Stepwise changes to a nanobody designed against SH3 domain-binding glutamic acid-rich-like protein

The target is SH3 domain-binding glutamic acid-rich-like protein, with the sequence: MVIKVYFSSVTGIPEVNSRQKLLYSILETKQIKYAIVDVSQDSNKDEKEYMIKYATQSGGTKSQPNPEVPFTPQIFNDGVYCGDYNSFEVANELGTLKEFLKING

The starting nanobody, numbered sequentially rather than by an antibody scheme, is: EVQLVESGGGLVQPGGSLRLSCAASGRTFSNYNFGWFRQAPGQEREFVALIRSFFDFTDYSDSAKGRFTISRDNAKNTVYLQMNSLKPEDTGVYFCAAQLYTYGDFDYWGQGTQVTVSS

Modelled complex:
Amino acid sequence: MVIKVYFSSVTGIPEVNSRQKLLYSILETKQIKYAIVDVSQDSNKDEKEYMIKYATQSGGTKSQPNPEVPFTPQIFNDGVYCGDYNSFEVANELGTLKEFLKING
Amino acid sequence: EVQLVESGGGLVQPGGSLRLSCAASGRTFSNYNFGWFRQAPGQEREFVALIRSFFDFTDYSDSAKGRFTISRDNAKNTVYLQMNSLKPEDTGVYFCAAQLYTYGDFDYWGQGTQVTVSS
Repeated sequence: MVIKVYFSSVTGIPEVNSRQKLLYSILETKQIKYAIVDVSQDSNKDEKEYMIKYATQSGGTKSQPNPEVPFTPQIFNDGVYCGDYNSFEVANELGTLKEFLKING
Repeated sequence: EVQLVESGGGLVQPGGSLRLSCAASGRTFSNYNFGWFRQAPGQEREFVALIRSFFDFTDYSDSAKGRFTISRDNAKNTVYLQMNSLKPEDTGVYFCAAQLYTYGDFDYWGQGTQVTVSS
């Protein structure tokens, strides 16, 4: 069982970058074991295609509410889609983060 | 699935500086967290510095804080340890290590490079 976060190290959208920083901060505070995939790297091309295929939440921003490709971050557990940053944040606020991340216990 | 080769070790006088390099080969360098560890003769291996892939967060042992700086260059697939104000106590073999999972184990290790600080 491994939480995997798709992110981009090269984004020109400030809101996306802020979301990625906040996600990281929350994972660190809760000491959640996770791996990351940087979708801006050519070596992660197959992983990026997987994210695009299965991330059903767009991660849209105020300036780009309906992006053609889902914006990062996107969260998976063992290949099963959990959601985008907005869904993660809601789960964190409600105290249901383990259910959102599909973590046993 | 990442291979690590350290370089840049050597003999240096107290107060001197060295920069260690860790060349990584294999896929997905940018996905890994990297650490530097060291081992003196007769001692257990100890943590020196960590750099994470996510926003290049860094952490240091108490003995390294303020003197050592870890950095990474994703374009060159290389991790660095800049060591300043070196002391005889810093003598040891320095290992680069890689970890795919934050809060997981370091599964990939280099063979080490010797640093000797003596007059």

All structures and outcomes described here are model predictions, and none comes from an experiment.

The first step, T28->S/Y101->Q, is predicted to be harmless but no improvement. The starting design has no reliable placement on the target, so there are no earlier contacts to compare. In the variant, binder S28 in CDR1 only grazes target N44, while Q101 in CDR3 rests against target V2, K33 and Y34. These contacts bring no overall advantage, and the starting design remains the incumbent, the best design so far.

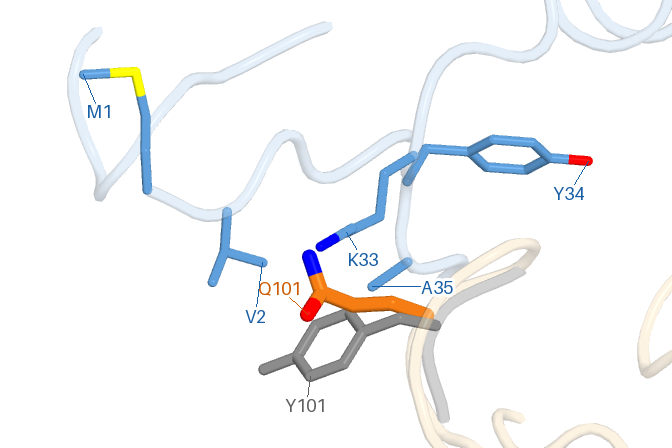
Y101->Q with target M1, V2, K33, Y34 and A35, showing the old side chain in gray, the new one in orange and target residues in blue. Each close-up shows one of several predicted models, with close polar atoms joined by dashes; the text counts only contacts that most of the models share.

The CDR3 pair L100->E/Y101->P underperforms in silico. Glutamate puts a charge in place of a hydrophobic side chain, and proline restricts the backbone and removes its amide hydrogen. Either could be costly, but neither design docks convincingly, so contacts offer no explanation.

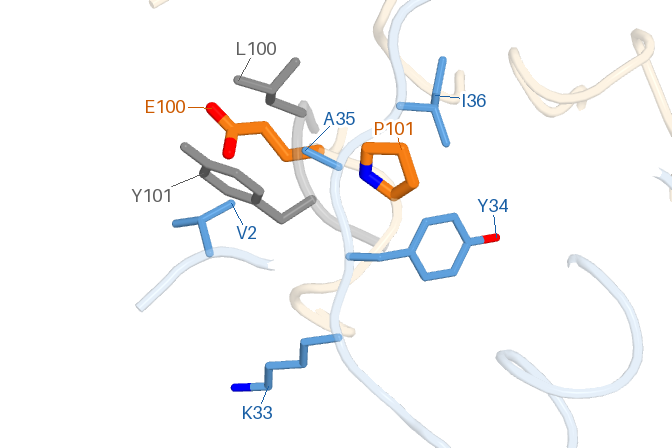
L100->E/Y101->P with target V2, K33, Y34, A35 and I36.

On its own, T28->S leaves the prediction essentially level. Removing a methyl group from this CDR1 residue does not settle the binder on the target, which hints that the placement seen in the first step owes more to Q101. The serine is not kept.

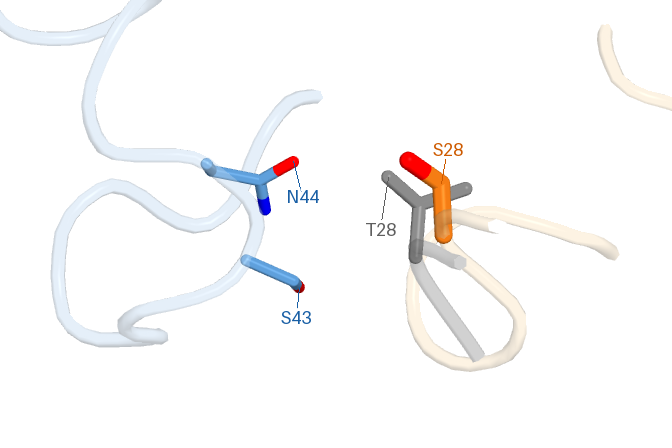
T28->S with target S43 and N44.

In CDR2, R52->L/F54->T is predicted to diminish binding. The binder gives up a positively charged hydrogen-bond donor and a large aromatic ring together. Its placement remains uncertain, and the loss cannot be assigned to either change.

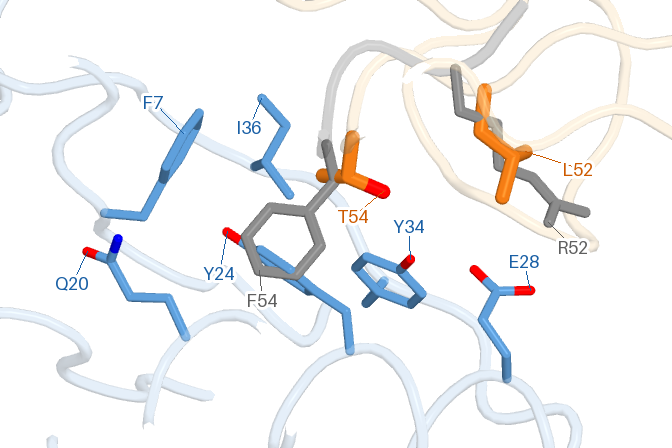
R52->L/F54->T with target F7, Q20, Y24, E28, Y34 and I36.

G104->Q comes out behind in the prediction. Glycine permits backbone angles that other residues disfavor, and CDR3 may need that freedom here, although there is no dependable model of the complex to support the idea.

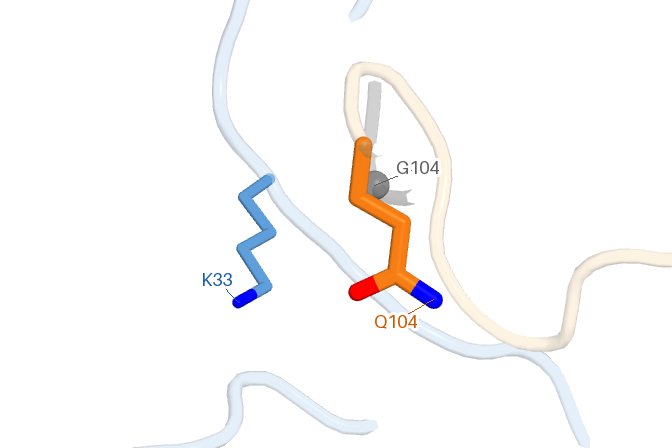
G104->Q with target K33.

The next step, R52->A/Y101->D, is predicted to be harmful. It removes a positive charge from CDR2 and adds a negative one to CDR3, making the binder more acidic. Without a credible docking arrangement before or after, the cause stays open, and the starting design is still the incumbent.

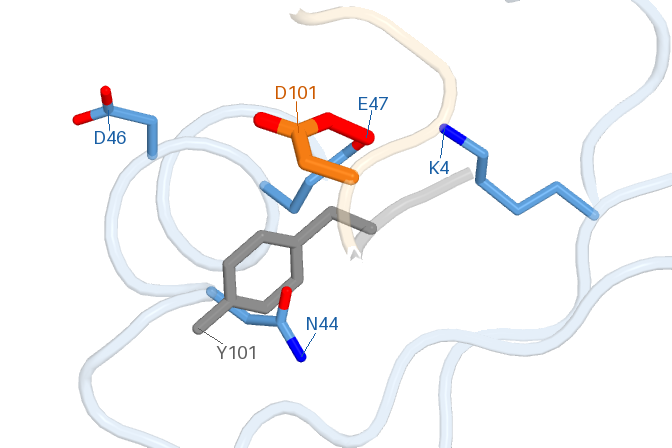
Y101->D with target K4, N44, D46 and E47, with the old binder superimposed on the new pose.

With F54->L, the binder underperforms in silico. Leucine keeps this CDR2 position hydrophobic but lacks the flat, broad surface of phenylalanine. No trustworthy contacts are available, yet the single change suggests that hydrophobicity alone is insufficient here.

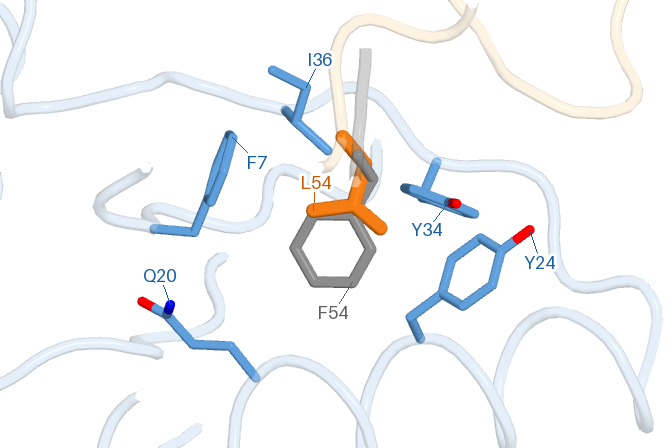
F54->L with target F7, Q20, Y24, Y34 and I36.

T102->S, in CDR3, is predicted to boost binding. Where the threonine design has no settled position, S102 lies against target Y34 and forms a backbone-to-backbone hydrogen bond with it, just before the target strand that begins at A35. Threonine has the same backbone groups, so the benefit is probably indirect: losing the branching methyl may let the loop approach closely enough to pair. This variant becomes the incumbent.

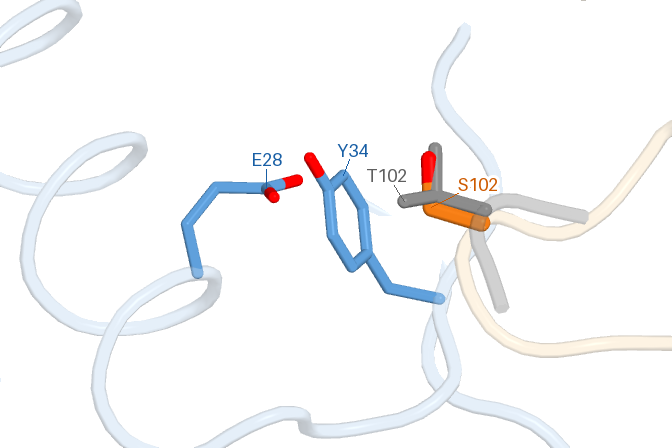
T102->S with target E28 and Y34.

Y101->M is predicted to be harmless, with no real gain. Binder Y101 lies against target V2, K33, Y34 and A35, and the flexible methionine reaches the same residues. This patch, where the target's N-terminus meets the approach to the strand, apparently does not require an aromatic partner. The incumbent keeps its tyrosine.

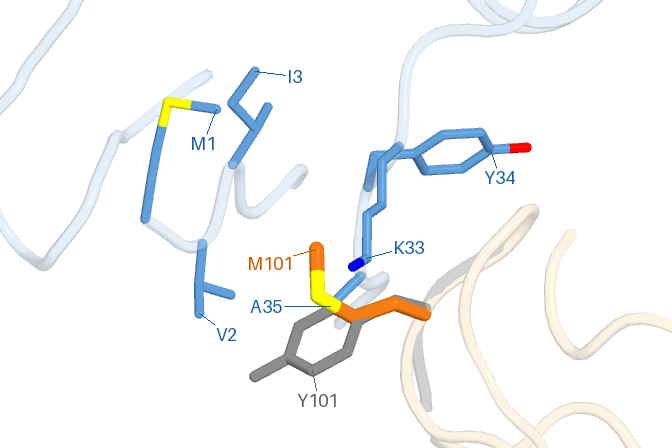
Y101->M with target M1, V2, I3, K33, Y34 and A35.

Combining F55->Y/S102->G gives a design that comes out behind in the prediction. In the incumbent, F55 of CDR2 sits against target F7 on a strand and Q20 and K21 on a helix, while S102 pairs with the backbone of target Y34. The variant no longer has a reliable placement. The added hydroxyl may fit poorly between strand and helix, or glycine may leave CDR3 too mobile, and this step cannot separate the two.

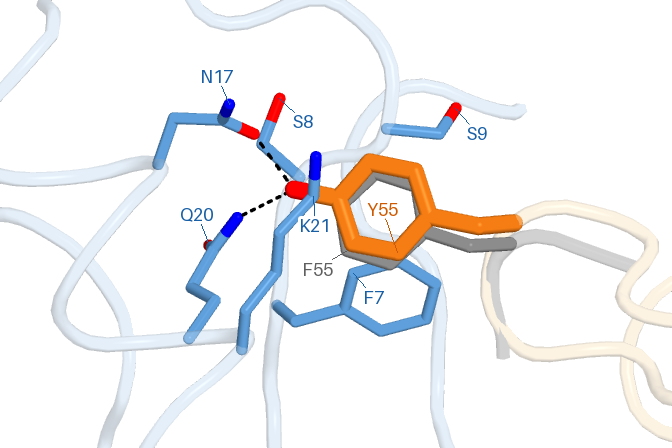
F55->Y with target F7, S8, S9, N17, Q20 and K21.

F54->Y is predicted to diminish binding. The binder's phenylalanine contacts target F7, Y24 and I36, a largely hydrophobic surface shared between the strands and the helix. With tyrosine, the model loses confidence in the complex. Since the only addition is a hydroxyl, the site plausibly lacks either the room or a suitable hydrogen-bond partner for it.

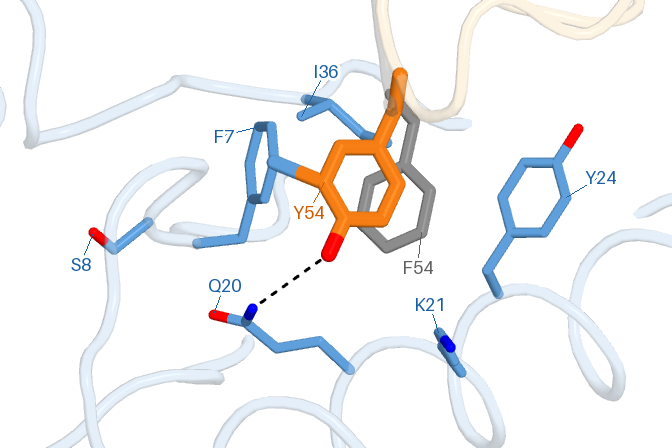
F54->Y with target F7, S8, Q20, K21, Y24 and I36.

S53->G/Y103->N outperforms the incumbent in silico by a large margin. In CDR2, S53 rests on target I36, whereas G53 only brushes F7 and I36. In CDR3, Y103 hydrogen-bonds to target E28, including its backbone, and lies against E28, Q31 and I32. The shorter N103 instead hydrogen-bonds to Q31 and the backbone of I32 while touching both. Elsewhere, binder F55 gains contact with target S9 and binder F57 with K21, while F54 leaves I36.

The compact amide seems well matched to the polar groups of the loop that follows the target helix, and glycine may help CDR2 reseat itself, but this step alone cannot divide the credit. Both changes pass into the new incumbent.

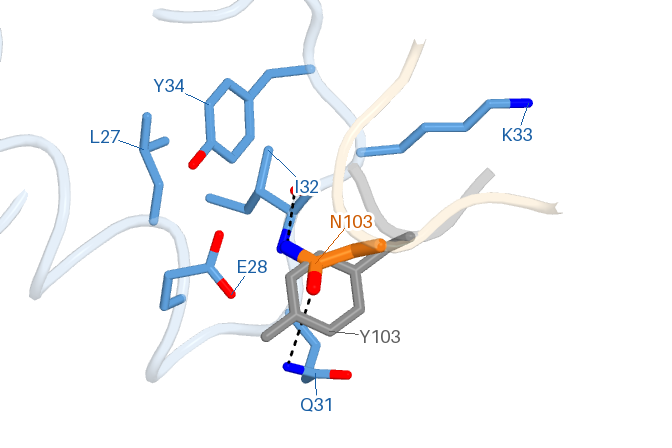
Y103->N with target L27, E28, Q31, I32, K33 and Y34.

The single change F54->V is predicted to be harmful. Binder F54 now spans target F7, Q20, K21 and Y24, but valine reaches only F7 and Y24. Binder F57 also loses K21, and a new hydrogen bond from N103 to target E28 does not make up the difference. A short, branched side chain probably cannot cover the space between strand and helix as the ring does.

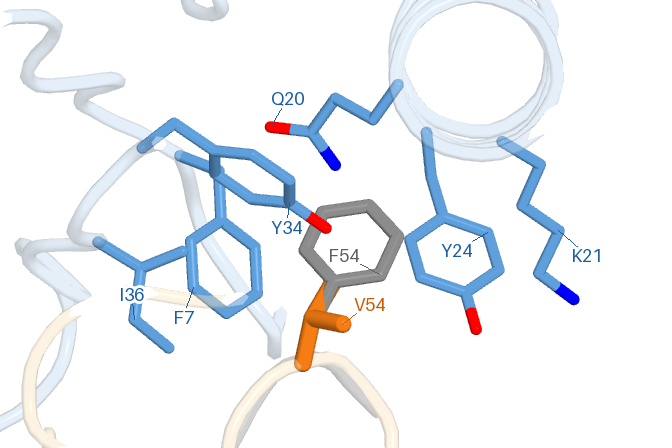
F54->V with target F7, Q20, K21, Y24, Y34 and I36.

Relative to the incumbent, F57->G underperforms in silico. This CDR2 phenylalanine covers K21 and Y24 on the target helix, and glycine retains only a glancing contact with Y24. The neighboring binder rings shift too: F54 gains target Y34 and I36 but leaves Q20, and F55 leaves S9. A side chain at position 57 may therefore both cover the helix and help hold the rest of CDR2 in place.

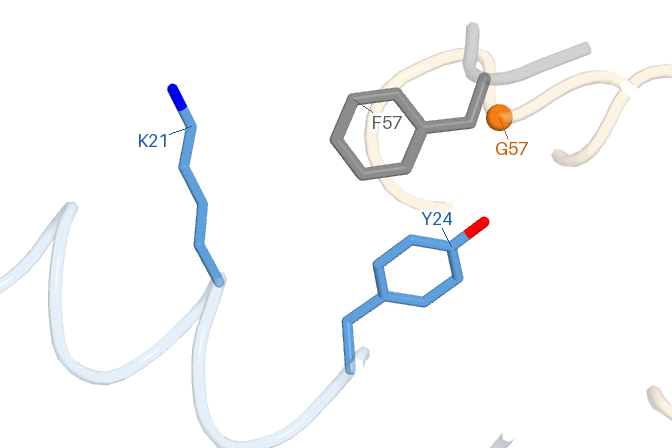
F57->G with target K21 and Y24.

F57->I/Y101->Q comes out ahead in the prediction. Binder I57 keeps the contact with target Y24 but gives up K21. Q101 keeps target V2 and Y34, dropping the tyrosine's contacts with K33 and A35. Meanwhile, binder N103 gains a hydrogen bond to target E28 and no longer rests against I32.

The changed residues touch less of the target, so their contacts do not readily explain the gain. Isoleucine may provide enough hydrophobic cover for Y24, and glutamine may let CDR3 settle differently, but neither change is tested alone. Both are carried forward in the new incumbent.

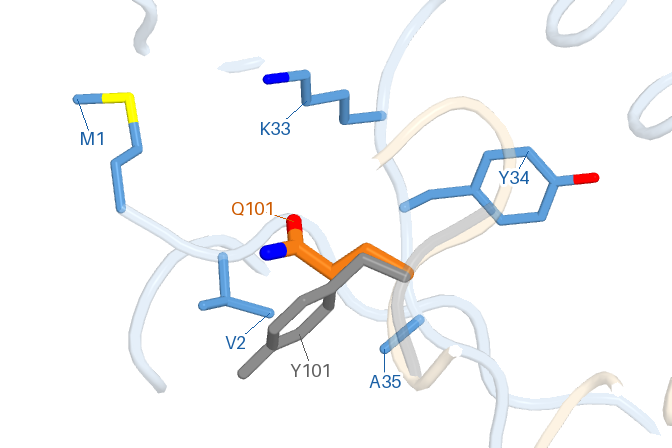
Y101->Q with target M1, V2, K33, Y34 and A35.

F54->H/L100->F is predicted to diminish binding sharply. Histidine keeps target F7 and Y24, adds I36 and a hydrogen-bonded contact with Y34, and loses Q20 and K21. In CDR3, L100 only skims target Y34 and A35, whereas F100 sits against A35. Binder F55 trades target F7 and S9 for Q20, and N103 loses its hydrogen bond to Q31.

The new contacts thus come with disruption in both loops. A smaller, more polar ring being unsuitable at position 54 would fit the other replacements there, but the added bulk at position 100 may also contribute. Neither change is retained.

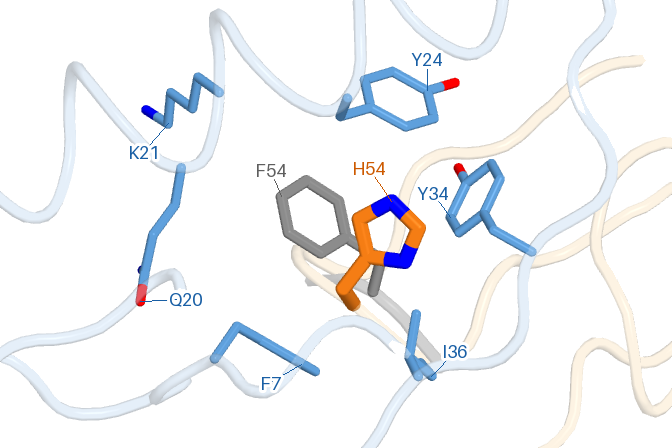
F54->H with target F7, Q20, K21, Y24, Y34 and I36.

The reversion N103->Y falls far behind the incumbent in the prediction. Asparagine hydrogen-bonds to target E28, Q31 and the backbone of I32, and touches Q31 and K33. Tyrosine still lies against E28 and Q31, but its hydrogen bonds go only to E28, including the backbone. Binder F54 loses target K21 and F55 loses S9, despite new contacts from binder N31 to the backbone of target D38, from R52 to E28 and from F54 to Y34.

Because G53 stays in place, this step isolates position 103 and supports a major role for asparagine in the earlier paired gain. The larger ring probably cannot engage the loop in the same way and shifts the binder as a result.

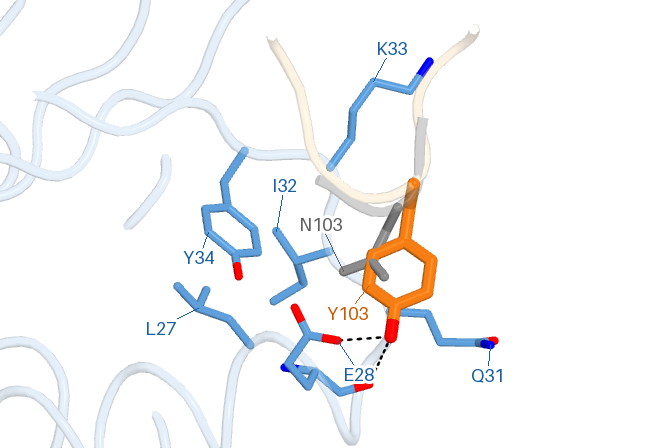
N103->Y with target L27, E28, Q31, I32, K33 and Y34.

The best design overall carries S53->G/F57->I/Y101->Q/T102->S/Y103->N. It far outperforms the starting nanobody in silico and has a confidently modelled interface. Its sequence is: EVQLVESGGGLVQPGGSLRLSCAASGRTFSNYNFGWFRQAPGQEREFVALIRGFFDITDYSDSAKGRFTISRDNAKNTVYLQMNSLKPEDTGVYFCAAQLQSNGDFDYWGQGTQVTVSS

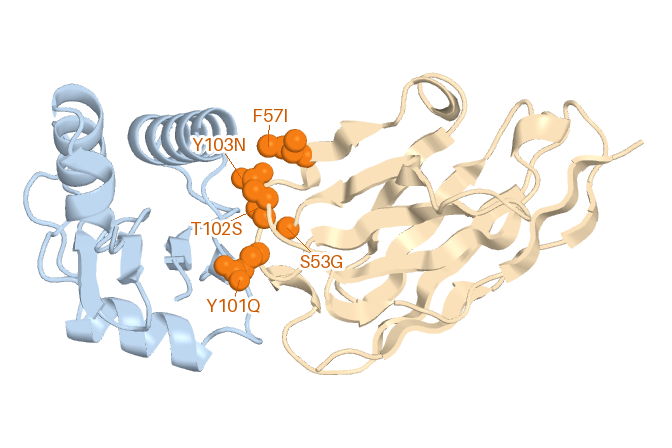
The whole final complex, with the target in pale blue, the binder in pale orange and side chains that differ from the start as orange spheres.

The predictions favor a binder that meets this target with hydrophobic side chains in CDR2 and compact polar ones in CDR3. Binder F54 covers target F7, Q20, K21 and Y24, and F55 covers F7, S9 and K21. Position 57 appears to need a hydrophobic side chain against Y24, with isoleucine sufficient, while R52 both touches and hydrogen-bonds to that same tyrosine. In CDR3, the preferred residues are serine at 102, pairing its backbone with target Y34, and asparagine at 103, hydrogen-bonding to E28, Q31 and the backbone of I32. Position 101, beside target V2 and Y34, is more permissive and accepts tyrosine, methionine or glutamine. In CDR1, binder S30 touches target Q41 and binder N31 hydrogen-bonds to N44, though neither is varied.

The predictions disfavor replacing binder F54, whether with leucine, valine or tyrosine, and also disfavor glycine at 57, threonine at 102, tyrosine at 103 and, in the starting background, glutamine at 104. Replacing R52, placing threonine or histidine at 54, tyrosine at 55, glutamate or phenylalanine at 100, proline or aspartate at 101, or glycine at 102 is associated with poorer outcomes only in paired changes, so those warnings are less certain.